# Editing a minibinder against a bacterial virulence factor domain

Our target was a bacterial virulence factor domain-containing protein, possibly just one domain of it: MAPQLYLPLRRRPRGKLRADPGPTHVASAVVTEYQILYWRHIPAQVRVFDGRRPQSRQLPPRFQLDIDRVAMDEGLAGTDDYLSQWQWTERQHRVGEPAVLLEKLVTELVEEYDRSTGS

We started from this 73-residue minibinder: SPARELKEALTKFRSKGTVSKEDQEILLKMIDEFSKEEAEDVLSFIKRFKEFVSNPDLLEFLEELEEKLKKKL

Modelled complex:
């Protein structure tokens, strides 16, 4: 009789392994803080924080062109209403090195946007 | 209005990534004809717009515009 003996308990997460003082140089997973700049629902920029200065990356130019098109169609370009729709997200966290995460976030935002616009 | 046109042009420069010398000269010359009210309006817009610009060449140009606008006040 060998049922799955309670999968969570089998891991023995008790610090028996982690409380063991053996490795003092265990590399910790890097958790990176980031923000995304939106105009309405359209992403425009990502920045990641590595403890000093943020690294920033603009999304591909077509994203700003889409923002421009909507702003022009609604008569918002050059207005206070246009400016008020720029927003940084709250700070978010994800496991990953800053430069690697920056690339990954840009890729994900591009794919998500293209999916939501039916491309 | 000339103030609205300048603000619209700045909005579009964000998508271009660079600002040509020709475009820079055009916008700087537009300021020559601004009233004090137009200069205040555009200056206020630029101060807020800069918060969302990361391109250093555009930031430098925006600062040049600010300096010229301040002289109209």
């Amino acid at each position: 009789m060998a049922p799955q003996l309670y999968l969570p308990l089998r891991r023995r997460p008790r610090g028996k392994l982690r409380a063991d003082p053996g490795p003092t140089h265990v590399a910790s997973a890097v958790v990176t803080e980031y923000q995304i700049l939106y105009w309405r629902h359209i992403p425009a920029q990502v920045r990641v924080f590595d403890g000093r200065r943020p690294q920033s990356r603009q999304l591909p130019p077509r994203f700003q062109l889409d923002i421009d098109r909507v702003a022009m169609d609604e008569g918002l370009a050059g207005t206070d209403d246009y400016l008020s729709q720029w927003q940084w997200t709250e700070r978010q966290h994800r496991v990953g090195e800053p430069a690697v995460l920056l690339e990954k976030l840009v890729t994900e935002l591009v794919e998500e946007y293209d999916r939501s616009t039916g491309s | 209005s000339p103030a609205r046109e300048l603000k619209e042009a700045l909005t579009k420069f964000r998508s271009k990534g660079t600002v040509s010398k020709e475009d820079q000269e055009i916008l700087l010359k537009m300021i020559d004809e601004f009233s004090k009210e137009e200069a205040e309006d555009v200056l206020s817009f630029i101060k807020r717009f800069k918060e969302f610009v990361s391109n250093p060449d555009l930031l430098e140009f925006l600062e040049e515009l600010e300096e010229k606008l301040k002289k109209k006040l």

The site on the target combined the helical residues Gln64, Leu65, Asp68, Asp80, Tyr82 and Leu83, a loop running from Gly75 to Thr79, and the strand residues Leu37, Gln45, Gln58, Trp86 and Trp88. The binder's first helix lay along that loop and reached toward the target's Gln64 and Asp68. Its third helix set Phe45, Arg48 and Phe49 against the target's Leu83, and Phe52 against the target's Leu37 and Trp86.

Every structure and every effect on binding here is a computed best guess, and none was measured. Each trial was built on and compared with the best design up to that point, which we will call the template.

## 1. Phe49→Tyr

We began in the binder's third helix with Phe49→Tyr, which was predicted to be advantageous and gave us a new template. Tyrosine is phenylalanine with a hydroxyl added, and both rings rested against the target's Leu83. The edit thus preserved a hydrophobic contact while making the tip of the side chain more polar. The hydroxyl found no steady partner on the target, although elsewhere the binder's Ser54 gained a hydrogen bond to the target's Gln45. A small adjustment in how the binder sat may have been responsible.

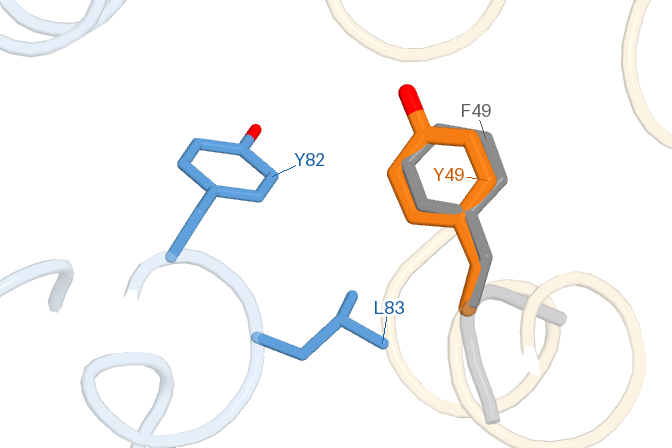
Phe49→Tyr beside the target's Tyr82 and Leu83, with the old side chain in gray, the new one in orange and target residues in blue. Here and below, any dashes link polar atoms that lie close in one sampled model; the text follows the consensus of the predictions, so the two can differ.

## 2. Arg4→His, Lys7→Arg, Tyr49→His and Phe52→Ile

Together, Arg4→His, Lys7→Arg, Tyr49→His and Phe52→Ile were predicted to be severely damaging, and the template stood. In the first helix, His4 gave up arginine's hydrogen bonds to the backbone of the target's Gly75 and Ala77, and leaned on its Gly78 instead. Arg7 added a hydrogen bond to that glycine's backbone and a salt bridge to the target's Asp80.

In the third helix, the smaller, more polar His49 only grazed the target's Leu83, while Ile52 still reached the target's Leu37 and Trp86. Thinner hydrophobic coverage is a plausible cause, but we cannot divide the blame among four simultaneous edits.

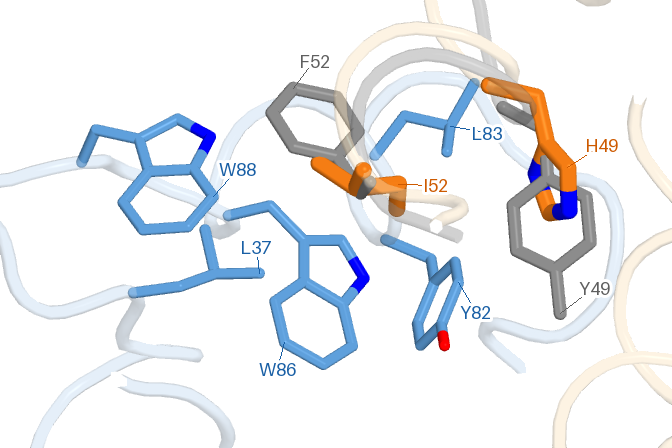
Phe52→Ile and Tyr49→His with the target's Leu37, Tyr82, Leu83, Trp86 and Trp88.

## 3. Pro56→Glu

Pro56→Glu, in the binder's fourth helix, was predicted to be tolerated, with no real gain, so we kept the template. Neither the rigid proline nor the flexible, acidic glutamate had a lasting contact with the target. The binder's Phe52 did extend to the target's Trp88, but without a discernible benefit.

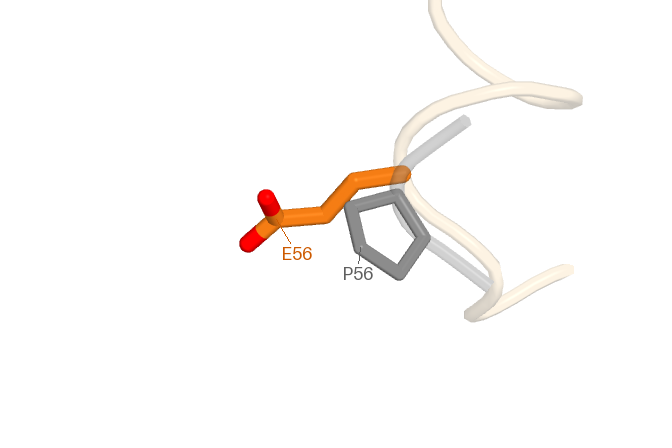
Pro56→Glu, with no target residue near enough to be drawn.

## 4. Arg4→Tyr

The prediction for Arg4→Tyr was also neutral, and the edit was not retained. From the first helix, arginine had donated hydrogen bonds to the backbone of the target's Gly75 and Ala77. Tyrosine replaced these with a contact against the target's Thr79, and the binder's Phe52 again reached the target's Trp88. Either the new contacts made up for the old, or those hydrogen bonds were worth little, as is common for exposed bonds that compete with water.

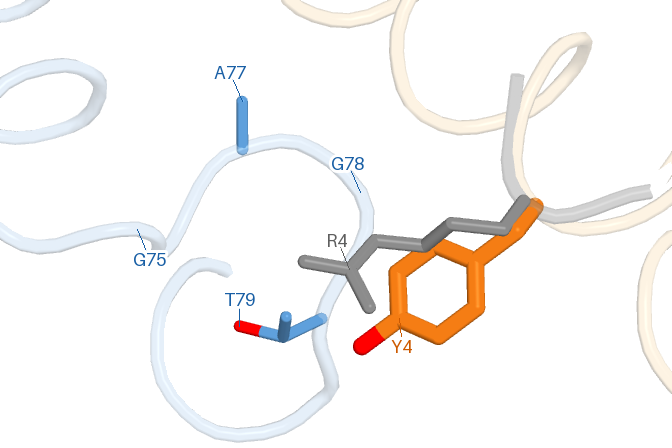
Arg4→Tyr next to the target's Gly75, Ala77, Gly78 and Thr79.

## 5. Ser54→Ala

Ser54→Ala, in the loop after the binder's third helix, was predicted to be tolerated and left the template unchanged. Removing the hydroxyl removed the hydrogen bonds to the target's Gln45 and Gln58, which alanine merely brushed. The binder's Lys12 also lost touch with the target's Met72. Apparently the serine's bonds were dispensable, which should make us wary of crediting its bond to Gln45 for the first trial's gain.

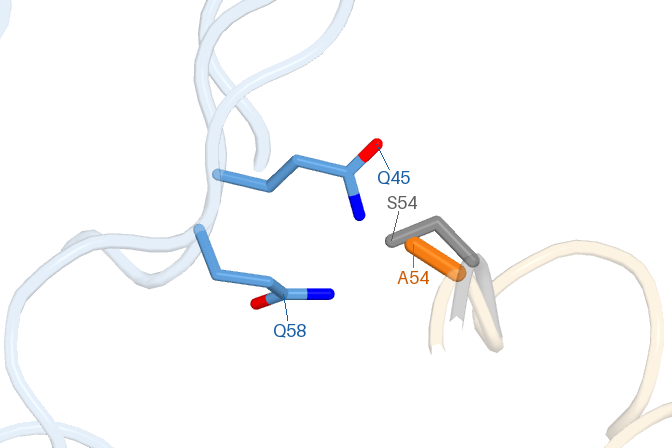
Ser54→Ala facing the target's Gln45 and Gln58.

## 6. Leu27→Tyr

In the binder's second helix, Leu27→Tyr was predicted to be advantageous, and the variant became the template. Neither residue made steady contact with the target. The binder's Phe52 gained its contact with the target's Trp88, but we had seen that in trials 3 and 4 with no improvement. The contacts therefore do not explain this result. The larger aromatic side chain may have influenced how the binder's own helices fitted together.

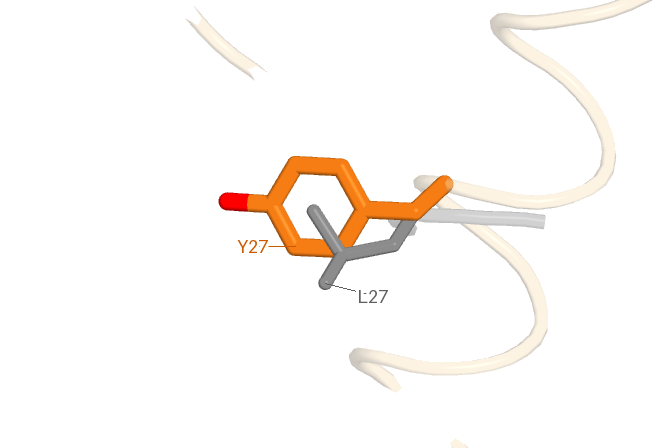
Leu27→Tyr, with no target residue within drawing range.

## 7. Thr11→Gln

Thr11→Gln, in the first helix, was predicted to make little difference and was set aside. Threonine had rested against the target's Tyr82. The longer glutamine kept that contact, reached the target's Ala77 and hydrogen-bonded to the backbone of its Gly78. An amide on a flexible arm suits a loop with exposed backbone groups.

Other binder residues shifted too: Arg4 met the target's Gly78 as Phe45 left it, Glu51 formed a backbone hydrogen bond with the target's Trp88, and Phe52 reached the target's Leu83. A busier interface did not amount to a better one.

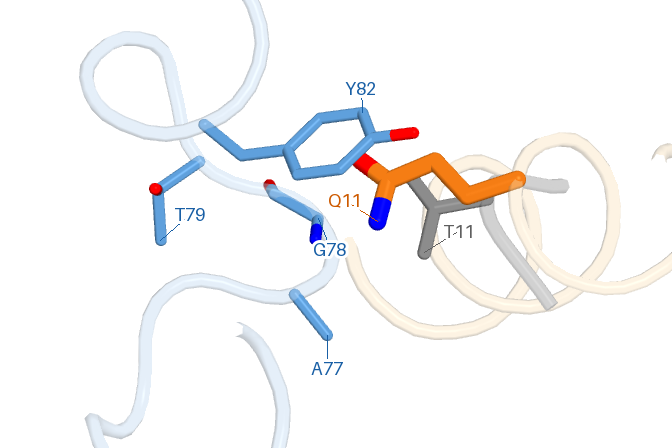
Thr11→Gln among the target's Ala77, Gly78, Thr79 and Tyr82.

## 8. Ser15→Ala

Further along the first helix, Ser15→Ala was predicted to be damaging, and the template kept its serine. That serine's hydroxyl had hydrogen-bonded to the target's Asp68. Alanine could not do so, and instead settled against the target's Gln64 and Leu65. In this background, the small nonpolar contact seems to have been a poor exchange for a bond to a charged carboxylate.

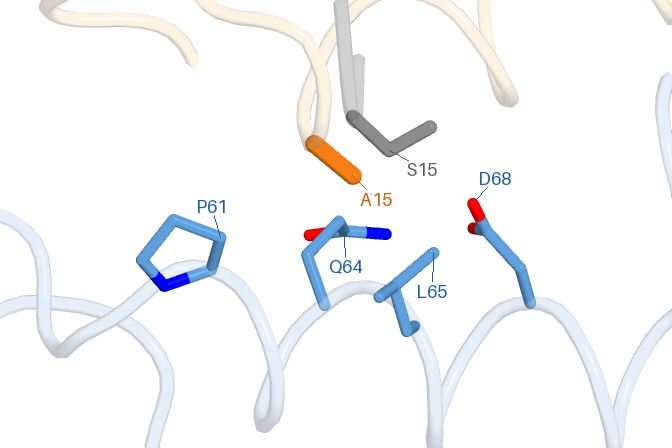
Ser15→Ala with the target's Pro61, Gln64, Leu65 and Asp68.

## 9. Leu58→Gln

Leu58→Gln, in the binder's fourth helix, was likewise predicted to be damaging and was dropped. Neither side chain engaged the target, so the interface contacts offer no explanation. Leucines often help hold a helical bundle together, and a polar amide here may have weakened the binder's own packing.

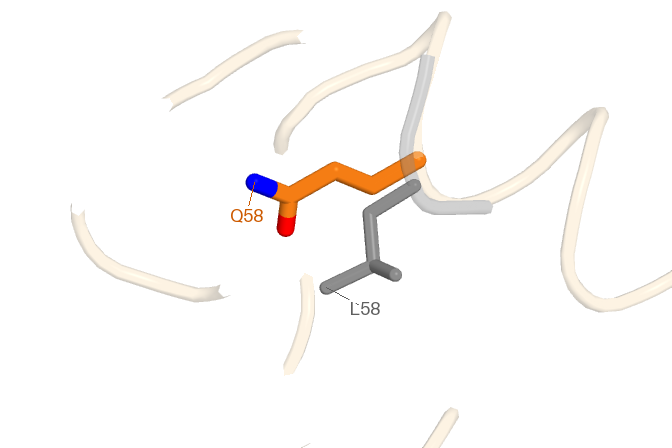
The binder's Leu58→Gln, with no target residue close enough to show.

## 10. Glu8→His

Returning to the first helix, Glu8→His was predicted to be tolerated but did not displace the template. Glutamate and histidine both lay against the target's Ala77. A methyl group offers no charge to pair with, so this contact probably depended little on whether the binder supplied an acidic chain or a ring.

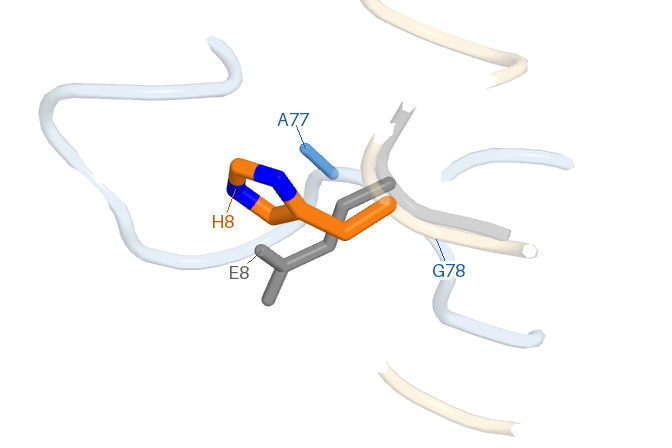
Glu8→His beside the target's Ala77 and Gly78.

## 11. Arg4→Phe, Phe45→Asp, Arg48→Tyr and Glu51→Lys

The combination of Arg4→Phe, Phe45→Asp, Arg48→Tyr and Glu51→Lys was predicted to be severely damaging and was discarded. The variant could not be placed reliably on the target, so we can discuss only the old contacts.

In the template, Phe45 covered the target's Gly78 and Leu83, and Arg48 lay against that same leucine while forming a salt bridge with the target's Asp80. Glu51 only skimmed the target's Trp88, and Arg4 had no steady partner in this template's model. The edits would have put a negative charge on a hydrophobic patch near Asp80 while removing the positive charge that paired with it. That is a likely source of trouble, although neither of those edits was tested alone.

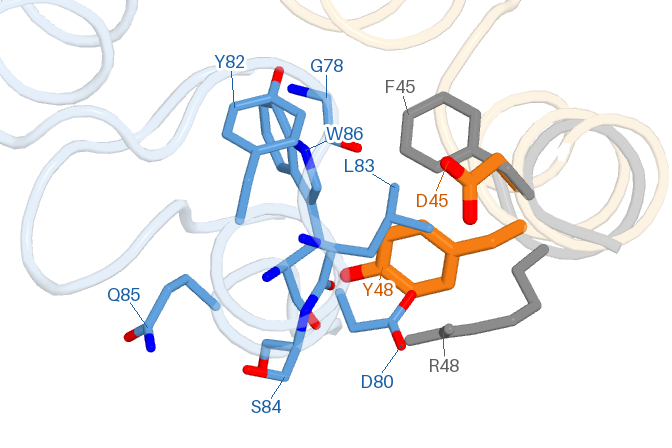
Arg48→Tyr and Phe45→Asp, overlaid on the template's pose, near the target's Gly78, Asp80, Tyr82, Leu83 and Trp86.

## 12. Glu8→Gln, Lys12→Arg, Phe52→Ile and Ser54→Gly

Glu8→Gln, Lys12→Arg, Phe52→Ile and Ser54→Gly were jointly predicted to be damaging, so the template stayed. Gln8 kept the contact with the target's Ala77, and Arg12 lost lysine's faint touch on the target's Asp68. Ile52 held on to the target's Leu37 and Trp86 but fell short of its Trp88. Gly54 gave up the hydrogen bonds to the target's Gln45 and Gln58.

Other edits at binder positions 8 and 54 had been tolerated, whereas both variants carrying Ile52 fared poorly. That casts suspicion on the loss of the broad aromatic ring, though added loop flexibility from glycine could also have contributed.

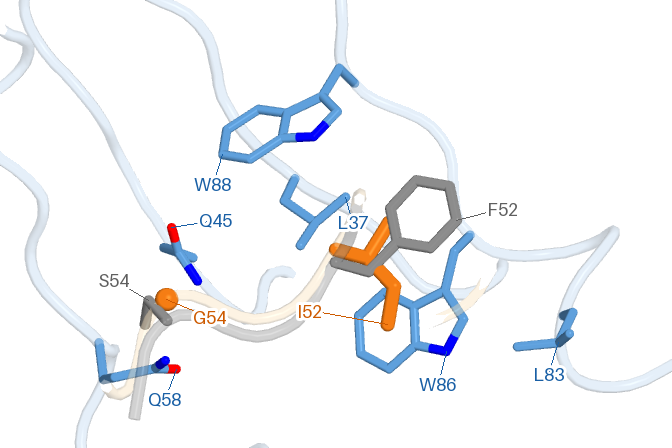
Phe52→Ile and Ser54→Gly with the target's Leu37, Gln45, Gln58, Leu83, Trp86 and Trp88.

## 13. Thr11→Gln, Lys12→Ser, Ser15→Ala and Ser54→Ala

Thr11→Gln, Lys12→Ser, Ser15→Ala and Ser54→Ala were predicted to be advantageous as a set, and all four entered the template. Gln11 again touched the target's Ala77 and Tyr82 and bonded to the backbone of its Gly78. Ser12, like the lysine before it, hardly met the target's Asp68. Ala15 again traded the bond to that aspartate for contact with the target's Gln64 and Leu65, and Ala54 rested against the target's Gln45 in place of serine's hydrogen bonds.

Elsewhere, the binder's Arg14 and Phe52 gained backbone hydrogen bonds with the target's Gln58 and Gln45, respectively, and Arg4 took over the target's Gly78 from Phe45.

Individually, Gln11 and Ala54 had been neutral and Ala15 damaging, while Ser12 had never been tried. Perhaps the smaller side chains together let the binder seat more closely, but no single edit can claim the gain.

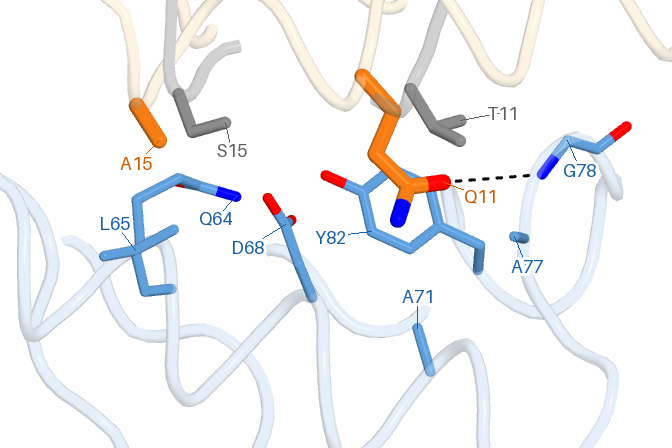
Thr11→Gln and Ser15→Ala with the target's Gln64, Leu65, Asp68, Ala71, Ala77, Gly78 and Tyr82.

## 14. Glu63→Asp

Glu63→Asp, in the binder's fourth helix, was predicted to be tolerated and was not carried forward. It shortened the side chain and kept the charge. Neither residue had a steady contact with the target, consistent with the lack of effect.

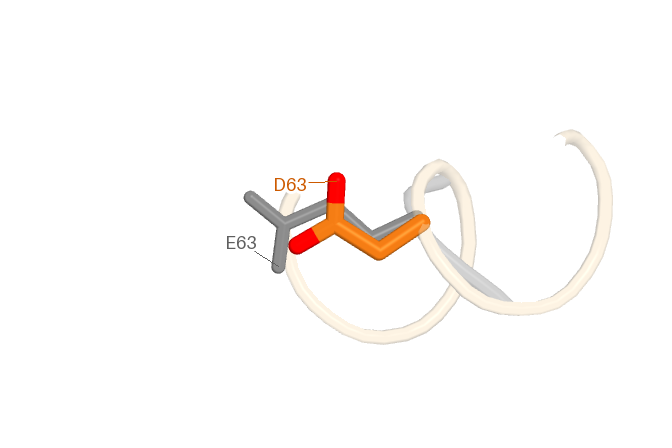
Glu63→Asp, with no target residue nearby to draw.

## 15. Glu40→Lys

Reversing a charge with Glu40→Lys also had no appreciable predicted effect, and the template remained. Although this position belonged to the third helix, which supplied much of the interface, neither side chain engaged the target. Presumably the charge had no partner close enough to matter.

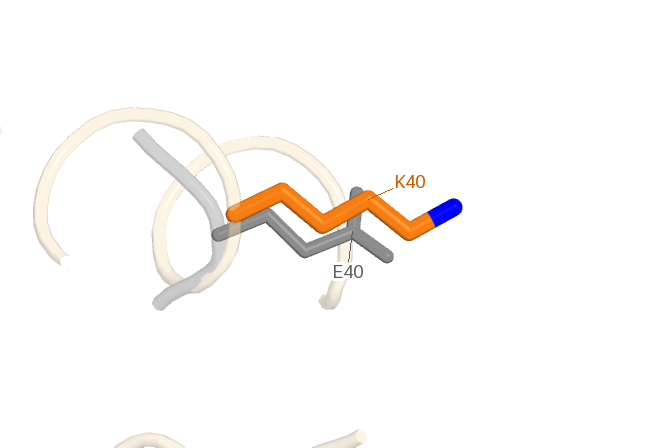
Glu40→Lys, with no target residue close enough to appear.

## 16. Arg14→Ile

Arg14→Ile, in the first helix, was predicted to be severely damaging, and the arginine stayed. It had lain against the target's Gln64 and Trp86, hydrogen-bonded to Gln64 and made a backbone hydrogen bond with the target's Gln58. The short, branched isoleucine kept only a glancing contact with Gln64.

The surrounding interface rearranged as well. The binder's Ala15 moved from the target's Leu65 to its Asp68, Phe45 replaced Arg4 at the target's Gly78, and Phe52 lost the target's Trp88. Tyr49 gained a hydrogen bond to the target's Tyr82, which did not compensate. Because this was a lone edit, we can infer that arginine's long reach and polar tip mattered greatly to the modelled complex.

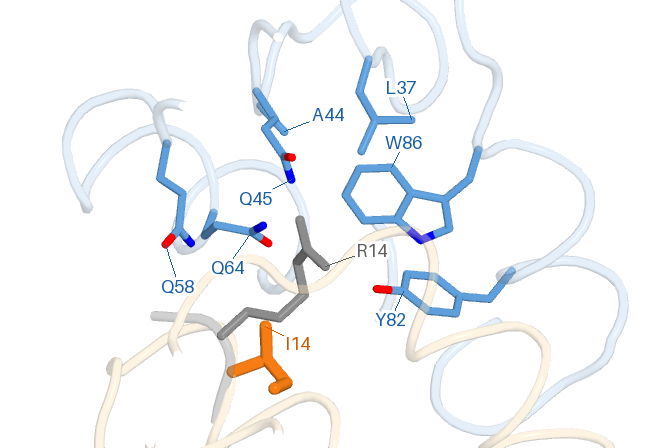
Arg14→Ile among the target's Leu37, Ala44, Gln45, Gln58, Gln64, Tyr82 and Trp86.

## What this target wants from a binder

The best design overall came from trial 13: SPARELKEALQSFRAKGTVSKEDQEIYLKMIDEFSKEEAEDVLSFIKRYKEFVANPDLLEFLEELEEKLKKKL

It carried Thr11→Gln, Lys12→Ser, Ser15→Ala, Leu27→Tyr, Phe49→Tyr and Ser54→Ala. It was predicted to be far better than the starting design, and its interface was modelled with confidence.

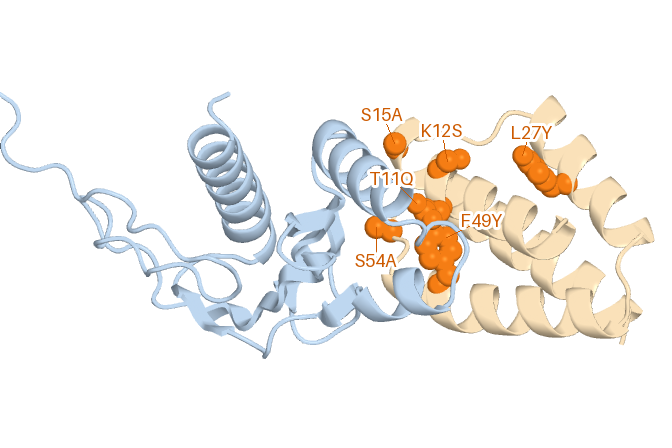
The final complex, with the target in pale blue, the binder in pale orange and the side chains that differ from the start as orange spheres.

The predictions favored arginine at binder position 14, reaching across the target's Gln58, Gln64 and Trp86. They also favored a broad hydrophobic face on the third helix, with Phe45, the long chain of Arg48 and Tyr49 around the target's Leu83, and Phe52 spanning the target's Leu37, Leu83, Trp86 and Trp88. Only position 49 on that face was tested alone, and there tyrosine was preferred to phenylalanine.

Along the target's loop, binder positions 4, 8 and 11 each accepted different chemistry. Glutamine at 11 with small residues at 12, 15 and 54 was favored as a group, although alanine at 15 was unfavorable alone. Away from the interface, the predictions preferred tyrosine at binder position 27 and leucine at 58.

They argued against a short hydrophobic residue at position 14 and, less directly, against shrinking the rings at 49 and 52 or putting an acid at 45. The binder's Asp41 still sat near the like charge of the target's Asp80, a possible weakness that no trial examined.